The binder covers a patch of ferrous iron transport protein A from Calditrichota where strands present basic and aromatic side chains beside a partly hydrophobic helix. The binder is an antibody Fv. Every structure and outcome here is computed, and none comes from a binding measurement.

Target sequence: METRKRLTELLPGDQAIISKIEFADGETVRLRDLGLNEGIPVRVVRYAPLGDPIEIKFRGFYLSMRKAIARHVLVAESEKAADEVTAL

Starting design: VH: QVQLVESGGGLVKPGGSLRLSCAASGFTFNNPLMNWVRQAPGKGLEWVGRIRLETDGGTTDHAAPVKGRFAISRDDSENTLYLQMNSLKTEDTAVYYCTTLHVGFDDGKPSVNNVWGQGTMVTVSS VL: DIQMTQSPSSLSASVGDRVTITCRAGQSIDGVLNWYQQKPGKAPKLLIYAAKRLASGVPSRFSGSGSGTDFTLTISSLQREDFATYYCQQDPEYWSFGGGTKVEIK

In silico complex, binder last:
């Protein structure tokens, strides 16, 4: 059974695969330009001290996002994603 | 304001040791992801290594020329990165920088911050 | 460990010239390549990140392009303050720098 979460519902150290990016604005295009697309494994690395923004790792590099943006990224939990997020 | 300050450089003989420090302050994320980069006099930039956060595996990465001789550690309570340099060679003579690259998305625009310290000089000479 | 080959190693140009610097990675990188400018006696300054995006405060005469193994930094109209050495850098896991390109103003 598939369980969809928003990226903002993951905890530090959690891994998942991007299942869908929902957007009505140009922010999705800019995220896709950085290589953040459906099917890509991600790891939540941390939250800033006040809980926003969130920092993620994908394809071996780090990106922070405001939660208002990150909430539009849907992920699916996968045990296999843990081995793939380091881009090794 | 965001700031990185390196210290601990100096003159040392081949085979000796030094420990460099990089103190970070003013960053949105505590313990910013810092890298060591060096530059020999008149030469190009050379990455030395970094340490990952615990939630990212907690491991270190080093460039091949320094692997086994240099060790990177971090004191989270002091917001400080260390570079322990052992078995120093004359080719390790360089200015050593710590640096961060932070990429983010704020208000629909990418935000990019790249911060370098002033550098600390290490001279390895007989 | 990804080798970054940068060319030319140096060049001389006049104010107003179009300057192109190239960087080749030994393996495909997913467009995650940065460009830095370094002036004598100073720490490097980020110009371009993610192959084509300008860092904050960088003049629009600078642009980056490329993907895979071949990347380019272009200065569309060289200015006196652009005298510097330029480095490409592969990011993310293992940083690798190109050998540098020294740009001299005639």
């Amino acid at each position: 059974m598939e369980t969809r979460k928003r990226l903002t519902e993951l905890l530090p150290g959690d891994q998942a695969i991007i299942s869908k990016i929902e957007f009505a604005d140009g922010e999705t295009v800019r995220l896709r330009d950085l290589g953040l697309n459906e099917g890509i494994p991600v790891r939540v690395v941390r939250y800033a001290p006040l809980g926003d923004p969130i920092e993620i790792k994908f394809r071996g590099f780090y990106l922070s996002m405001r939660k208002a943006i990150a909430r539009h990224v849907l992920v699916a939990e996968s045990e296999k994603a843990a081995d793939e997020v380091t881009a090794l | 304001q965001v700031q990185l300050v390196e210290s601990g450089g100096g003159l040392v003989k081949p085979g000796g040791s030094l420990r460099l420090s990089c103190a970070a302050s003013g960053f949105t994320f505590n313990n910013p992801l810092m890298n060591w980069v060096r530059q020999a006099p008149g030469k190009g930039l050379e990455w030395v290594g970094r340490i990952r956060l615990e939630t990212d595996g907690g491991t270190t990465d080093h460039a091949a020329p320094v692997k086994g001789r240099f060790a990177i550690s971090r004191d989270d309570s002091e917001n400080t990165l260390y570079l322990q340099m052992n078995s120093l060679k004359t080719e390790d003579t360089a200015v050593y920088y710590c640096t961060t690259l932070h990429v983010g998305f704020d208000d629909g625009k990418p935000s990019v911050n790249n911060v370098w310290g002033q550098g600390t000089m290490v001279t390895v000479s007989s | 460990d990804i080798q970054m080959t940068q060319s030319p190693s140096s060049l001389s140009a006049s104010v107003g010239d179009r300057v192109t610097i190239t960087c080749r990675a030994g393996q495909s990188i997913d467009g995650v390549l940065n460009w830095y400018q370094q002036k004598p006696g100073k720490a490097p300054k980020l110009l371009i990140y993610a192959a084509k995006r300008l860092a904050s405060g960088v003049p629009s005469r600078f642009s980056g392009s490329g993907s895979g193994t071949d990347f380019t930094l272009t200065i569309s109209s060289l200015q006196r303050e652009d005298f510097a050495t330029y480095y490409c850098q592969q990011d993310p896991e293992y940083w690798s720098f190109g050998g540098g390109t020294k740009v001299e103003i005639k």

Numbering is sequential along each chain. The prefixes H: and L: mark the binder's heavy and light chains, and target residues have no prefix. Initially, CDR-H1 lies against R46, CDR-H2 faces R43 and K57, CDR-H3 pairs with the backbone around S64, and the light chain reaches R59 and F61.

The first mutant, H:R52E, ranks far lower than the start. H:R52 in CDR-H2 sits near the like-charged K57, so glutamate might be expected to turn repulsion into attraction. Instead, the mutant cannot be placed reliably on the target, a result the starting contacts do not explain.

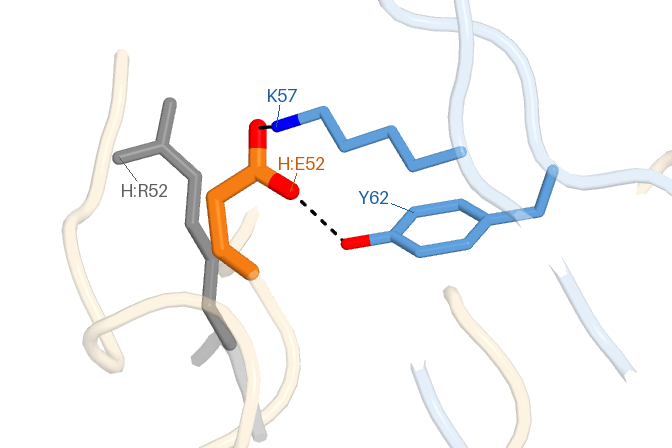
H:R52E near K57 and Y62, with the old side chain gray, the new one orange and target residues blue. Dashes in these pictures mark polar contacts in a single prediction; the text follows the consensus of the predictions, so the two can differ.

H:D56I/H:F105I/L:V32W is predicted to impair binding severely. Originally, H:D56 forms salt bridges with R43 and K57, H:F105 nestles among R30, L31, L34 and L63, and L:V32 rests on F61. The mutant removes a charge, loses a ring and enlarges a small side chain. No dependable complex emerges, and any of the changes could be responsible.

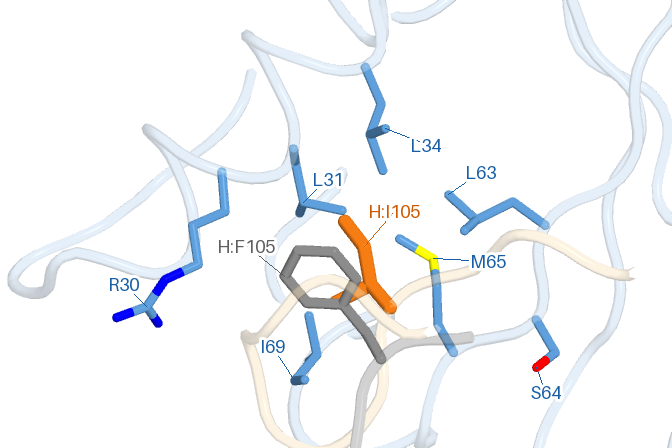
H:F105I overlaid on the earlier pose, near R30, L31, L34 and L63.

H:D56T alone also ranks far lower. Besides its salt bridges, this CDR-H2 aspartate hydrogen-bonds to Y62. Threonine is polar but neutral, and the mutant has no well-defined binding mode, which suggests that this basic patch favors a carboxylate.

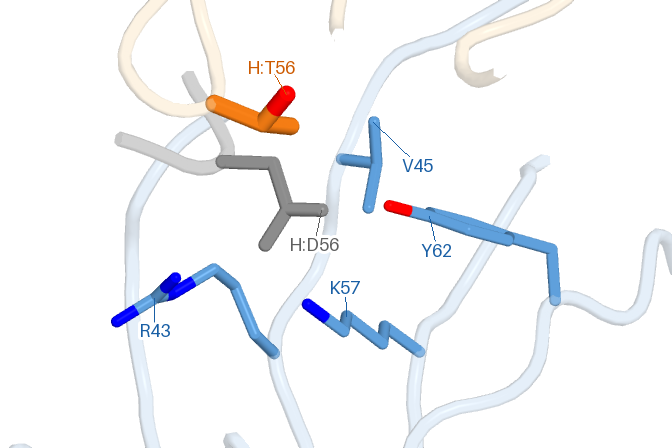
H:D56T overlaid on the earlier pose, near R43, V45, K57 and Y62.

H:R52E/H:T55A/H:D56E ranks lower than the start. Alanine removes the hydroxyl of H:T55, a residue that touches P12 and hydrogen-bonds to the V45 backbone, while H:E56 keeps its charge on a longer side chain. The setback is milder than with H:R52E alone, but the placement is too uncertain to show why.

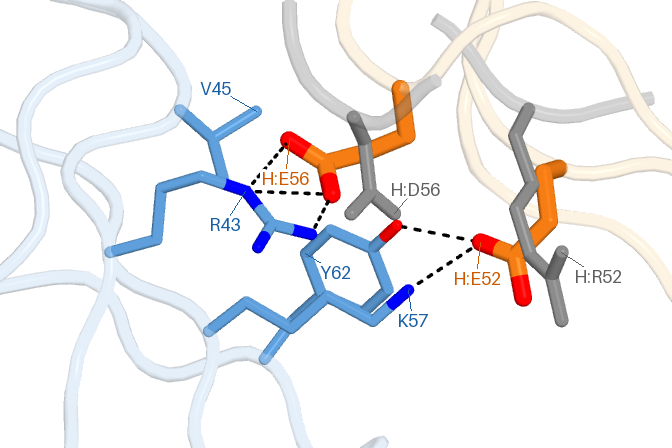
H:R52E/H:D56E with R43, V45, K57 and Y62.

With H:N31Q, predicted binding falls sharply. H:N31 in CDR-H1 hydrogen-bonds to R46 through its backbone, which glutamine could do in principle, yet the mutant finds no convincing position. The shorter asparagine may help shape the loop in this design.

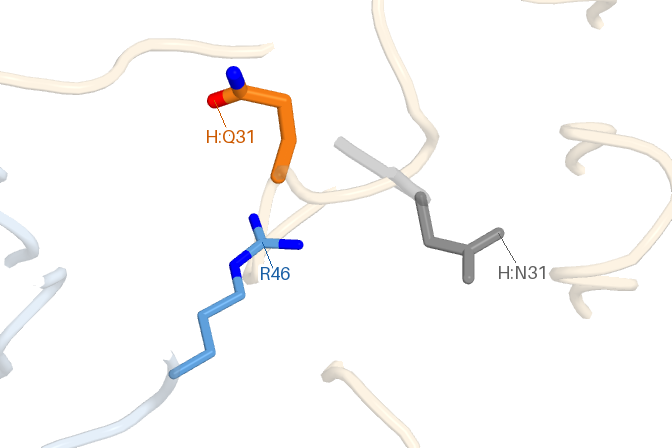
H:N31Q overlaid on the earlier pose, beside R46.

L:D30F is predicted to improve binding and becomes the best design so far. This CDR-L1 change trades a salt bridge with R59 for a glancing contact, and L:E93 stops resting on G60. An aromatic ring can lie against arginine, but so faint a contact hardly explains the gain. In this design's model, CDR-H3 pairs with the backbone at Y62 and S64, where the start uses S64 and R66.

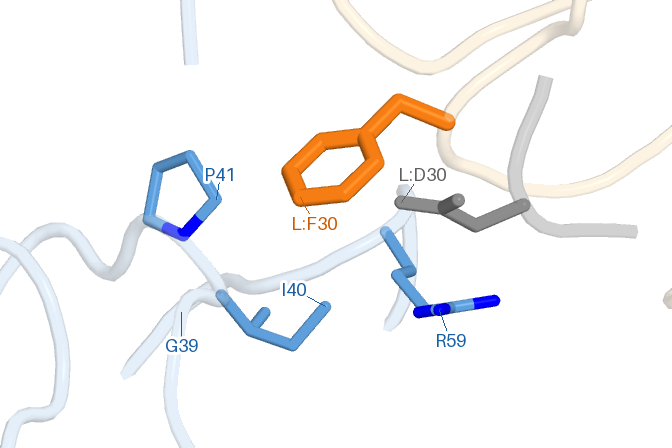
L:D30F near P41 and R59, with the old binder overlaid on the new pose.

Added to L:D30F, H:P32K/H:V103A/H:F105L ranks far lower. H:P32 sits against V45, R46 and Y62, while H:V103 and H:F105 cover F61 and pair with the target's backbone. Lysine brings positive charge near R46, and the other changes shrink the hydrophobic cover. Either effect could explain why no reliable complex is predicted.

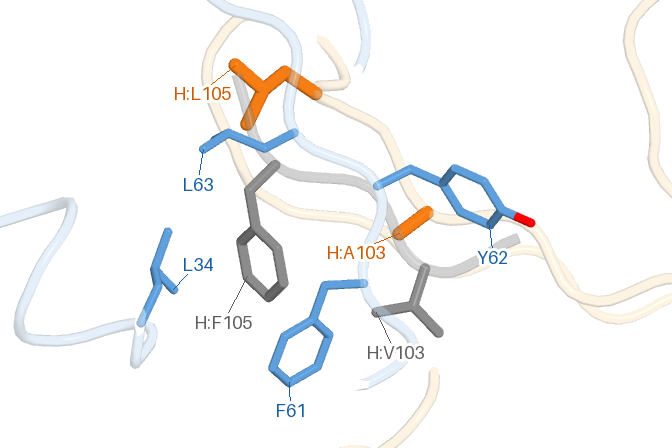
H:V103A/H:F105L overlaid on the earlier pose, near L34, F61, Y62 and L63.

H:L53P is predicted to impair binding greatly. The CDR-H2 leucine lies against R46, whereas the mutant's placement is unresolved. Proline both shortens the side chain's reach and constrains the backbone, so it may distort the loop.

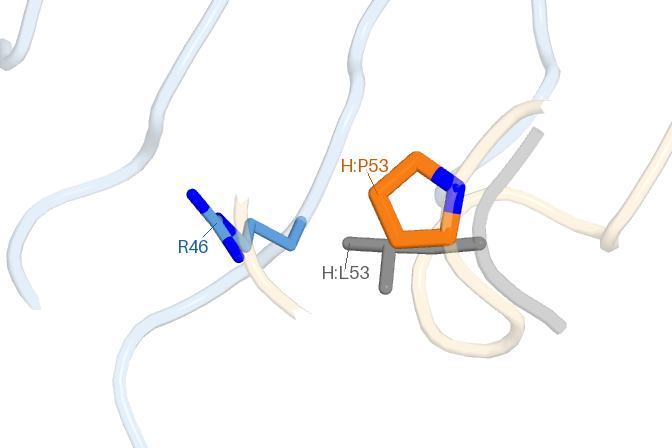
H:L53P overlaid on the earlier pose, beside R46.

L:G31K/L:P92L/L:E93G ranks far higher, and these changes join L:D30F in the best design so far. In CDR-L3, L:P92 only grazes G60, A87 and L88, but its replacement leucine settles against R59. L:K31 brushes F61 where glycine brushes R59, and L:G93, like the glutamate, scarcely reaches A87. The binder shifts, L:Y94 gains a hydrogen bond to the T86 backbone, and H:L53 leaves R46. Leucine plausibly suits the aliphatic stem of R59, although no single change can be given the credit.

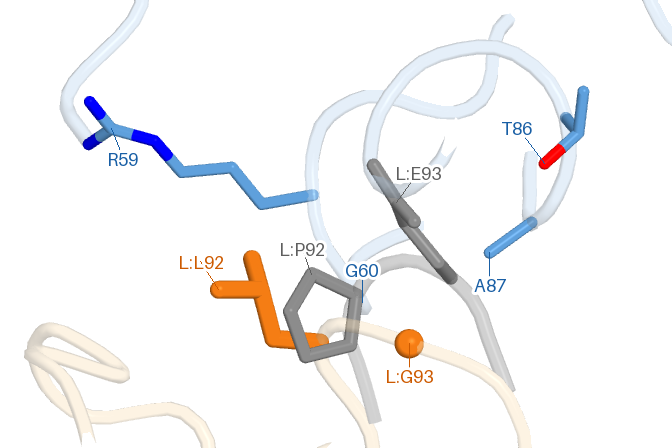
L:P92L/L:E93G with R59, G60, T86 and A87.

On this new background, H:N31H leaves the ranking about the same. Neither side chain keeps a lasting contact with the target, which may explain the tolerance at a position where glutamine fares badly in the starting design. The hydrogen bond from L:Y94 to T86 disappears without evident cost. The change is not kept.

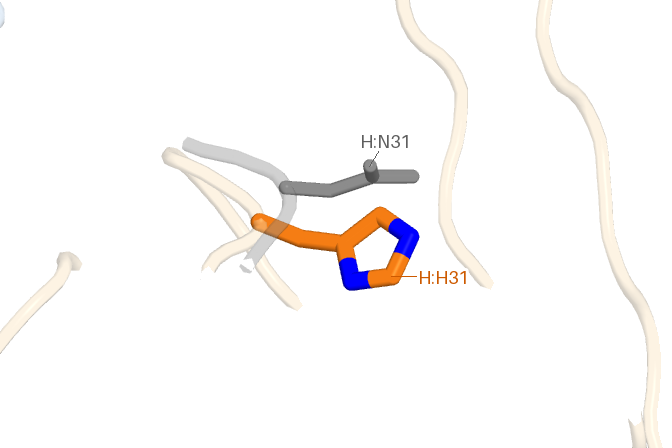
H:N31H, with no target residue close enough to draw.

H:H102Y/L:L92Y/L:Y94T ranks far below the best design so far. H:H102 in CDR-H3 hydrogen-bonds to E55 and leans on Y62, but tyrosine there holds no steady contact. The binder sits differently: L:Y92 meets A16, A76 and E77 instead of R59, and L:T94 bonds to E77 instead of T86. These new contacts apparently fail to make up for the old ones.

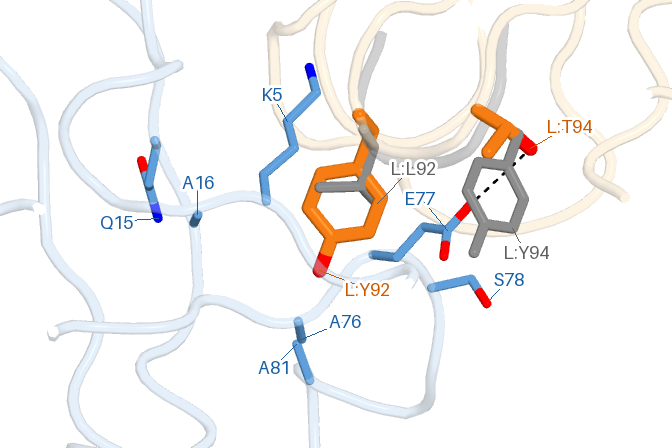
L:L92Y/L:Y94T near A16, A76 and E77, with the old binder overlaid on the new pose.

A large loss of predicted binding follows L:D91W. The CDR-L3 aspartate only skims R59 and G60, while tryptophan presses against L34 and F61 in a different binding arrangement. H:F105 ordinarily covers those residues, so the bulky ring may disrupt an existing fit.

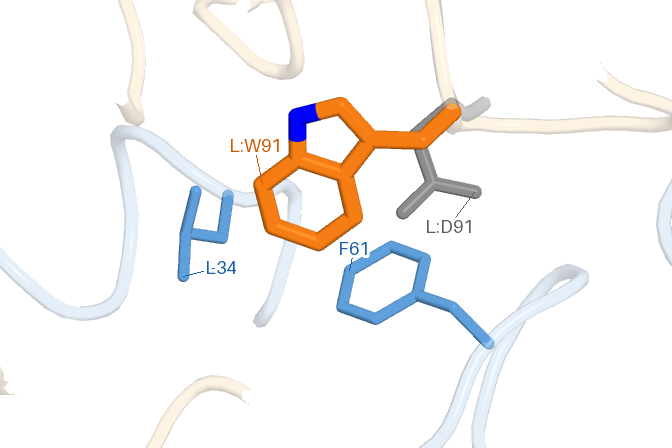
L:D91W near L34 and F61, with the old binder overlaid on the new pose.

H:R50K/H:G108F/L:Y94A ranks lower. Where glycine just reaches R30, H:F108 lies among E27, R30, L31, L34 and I69, and H:D107 gains backbone pairing with S64 as the binder shifts. However, H:K50 and L:A94 lose their predecessors' hold on T86 and A87, H:P32 leaves R46, and H:R52 and H:D56 lose hydrogen bonds to L88 and G13, respectively. The scattered losses seem to outweigh the added packing.

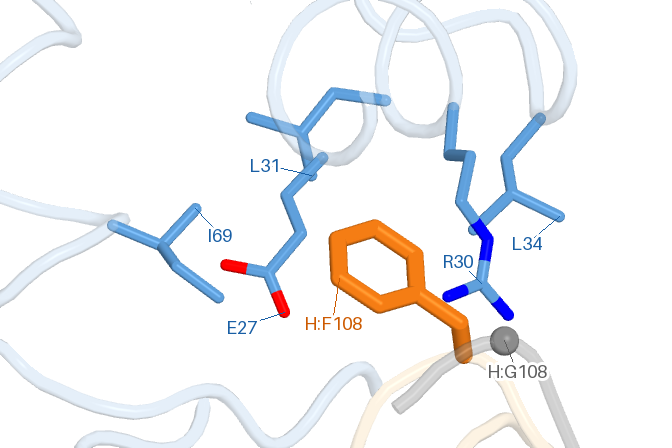
H:G108F with E27, R30, L31, L34 and I69.

H:R52H is predicted to impair binding markedly. In the best design so far, H:R52 lies against R43 despite their like charges and hydrogen-bonds to the L88 backbone. Histidine, like glutamate earlier, leaves the placement uncertain, suggesting that arginine's reach and hydrogen-bond donors matter more than nearby repulsion.

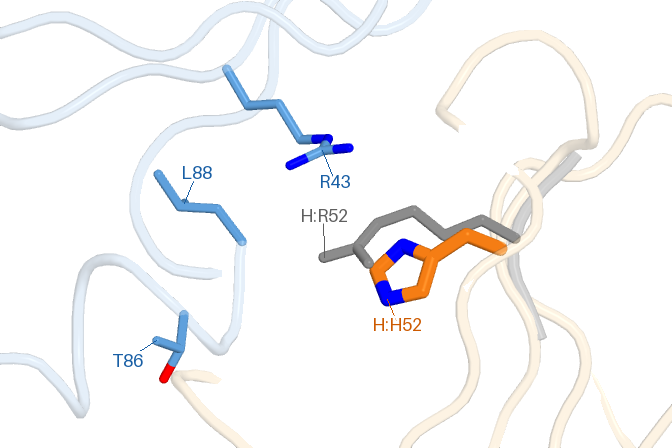
H:R52H overlaid on the earlier pose, near R43, T86 and L88.

H:G104T makes essentially no difference to predicted binding and is not kept. The CDR-H3 glycine grazes Y62, and threonine adds only a light touch on E55, probably too little to matter. The bond from L:Y94 to T86 again vanishes without a clear penalty.

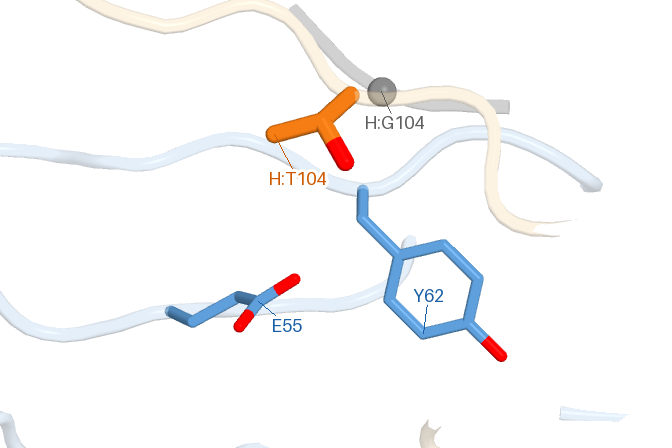
H:G104T with E55 and Y62.

The best design overall is L:D30F/L:G31K/L:P92L/L:E93G, with the heavy chain unchanged. It ranks far higher than the start, and its interface is predicted with moderate confidence.

Final design: VH: QVQLVESGGGLVKPGGSLRLSCAASGFTFNNPLMNWVRQAPGKGLEWVGRIRLETDGGTTDHAAPVKGRFAISRDDSENTLYLQMNSLKTEDTAVYYCTTLHVGFDDGKPSVNNVWGQGTMVTVSS VL: DIQMTQSPSSLSASVGDRVTITCRAGQSIFKVLNWYQQKPGKAPKLLIYAAKRLASGVPSRFSGSGSGTDFTLTISSLQREDFATYYCQQDLGYWSFGGGTKVEIK

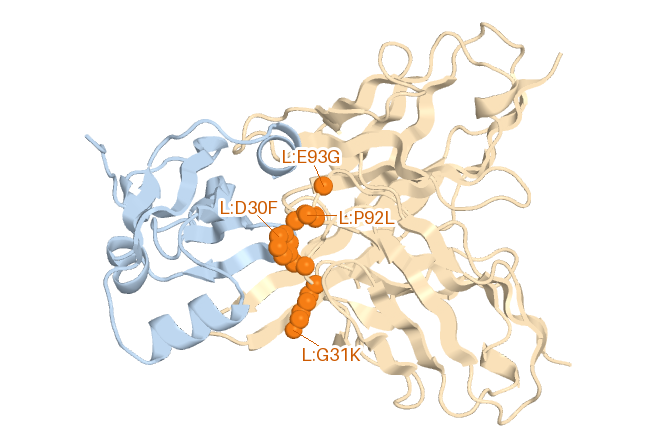
The final complex, with the target pale blue, the binder pale orange and side chains that differ from the start as orange spheres.

Against this target, the predictions favor a CDR-H3 that pairs with the backbone of Y62 and S64, with hydrophobic H:V103 and H:F105 over the patch formed by F61 and L34, and H:H102 bonded to E55. They favor aspartate at H:56 facing R43 and arginine at H:52 reaching L88, supported by H:P32 against the strands and H:R50 at A87. On the light chain, they favor hydrophobic L:F30 and L:L92 against R59, although the leucine's evidence is shared with L:K31 and L:G93. The hydrogen bond to T86 appears dispensable. They disfavor threonine at H:56, proline at H:53, tryptophan at L:91, new packing gained at the expense of established contacts, and replacing an arginine merely because a like charge lies nearby.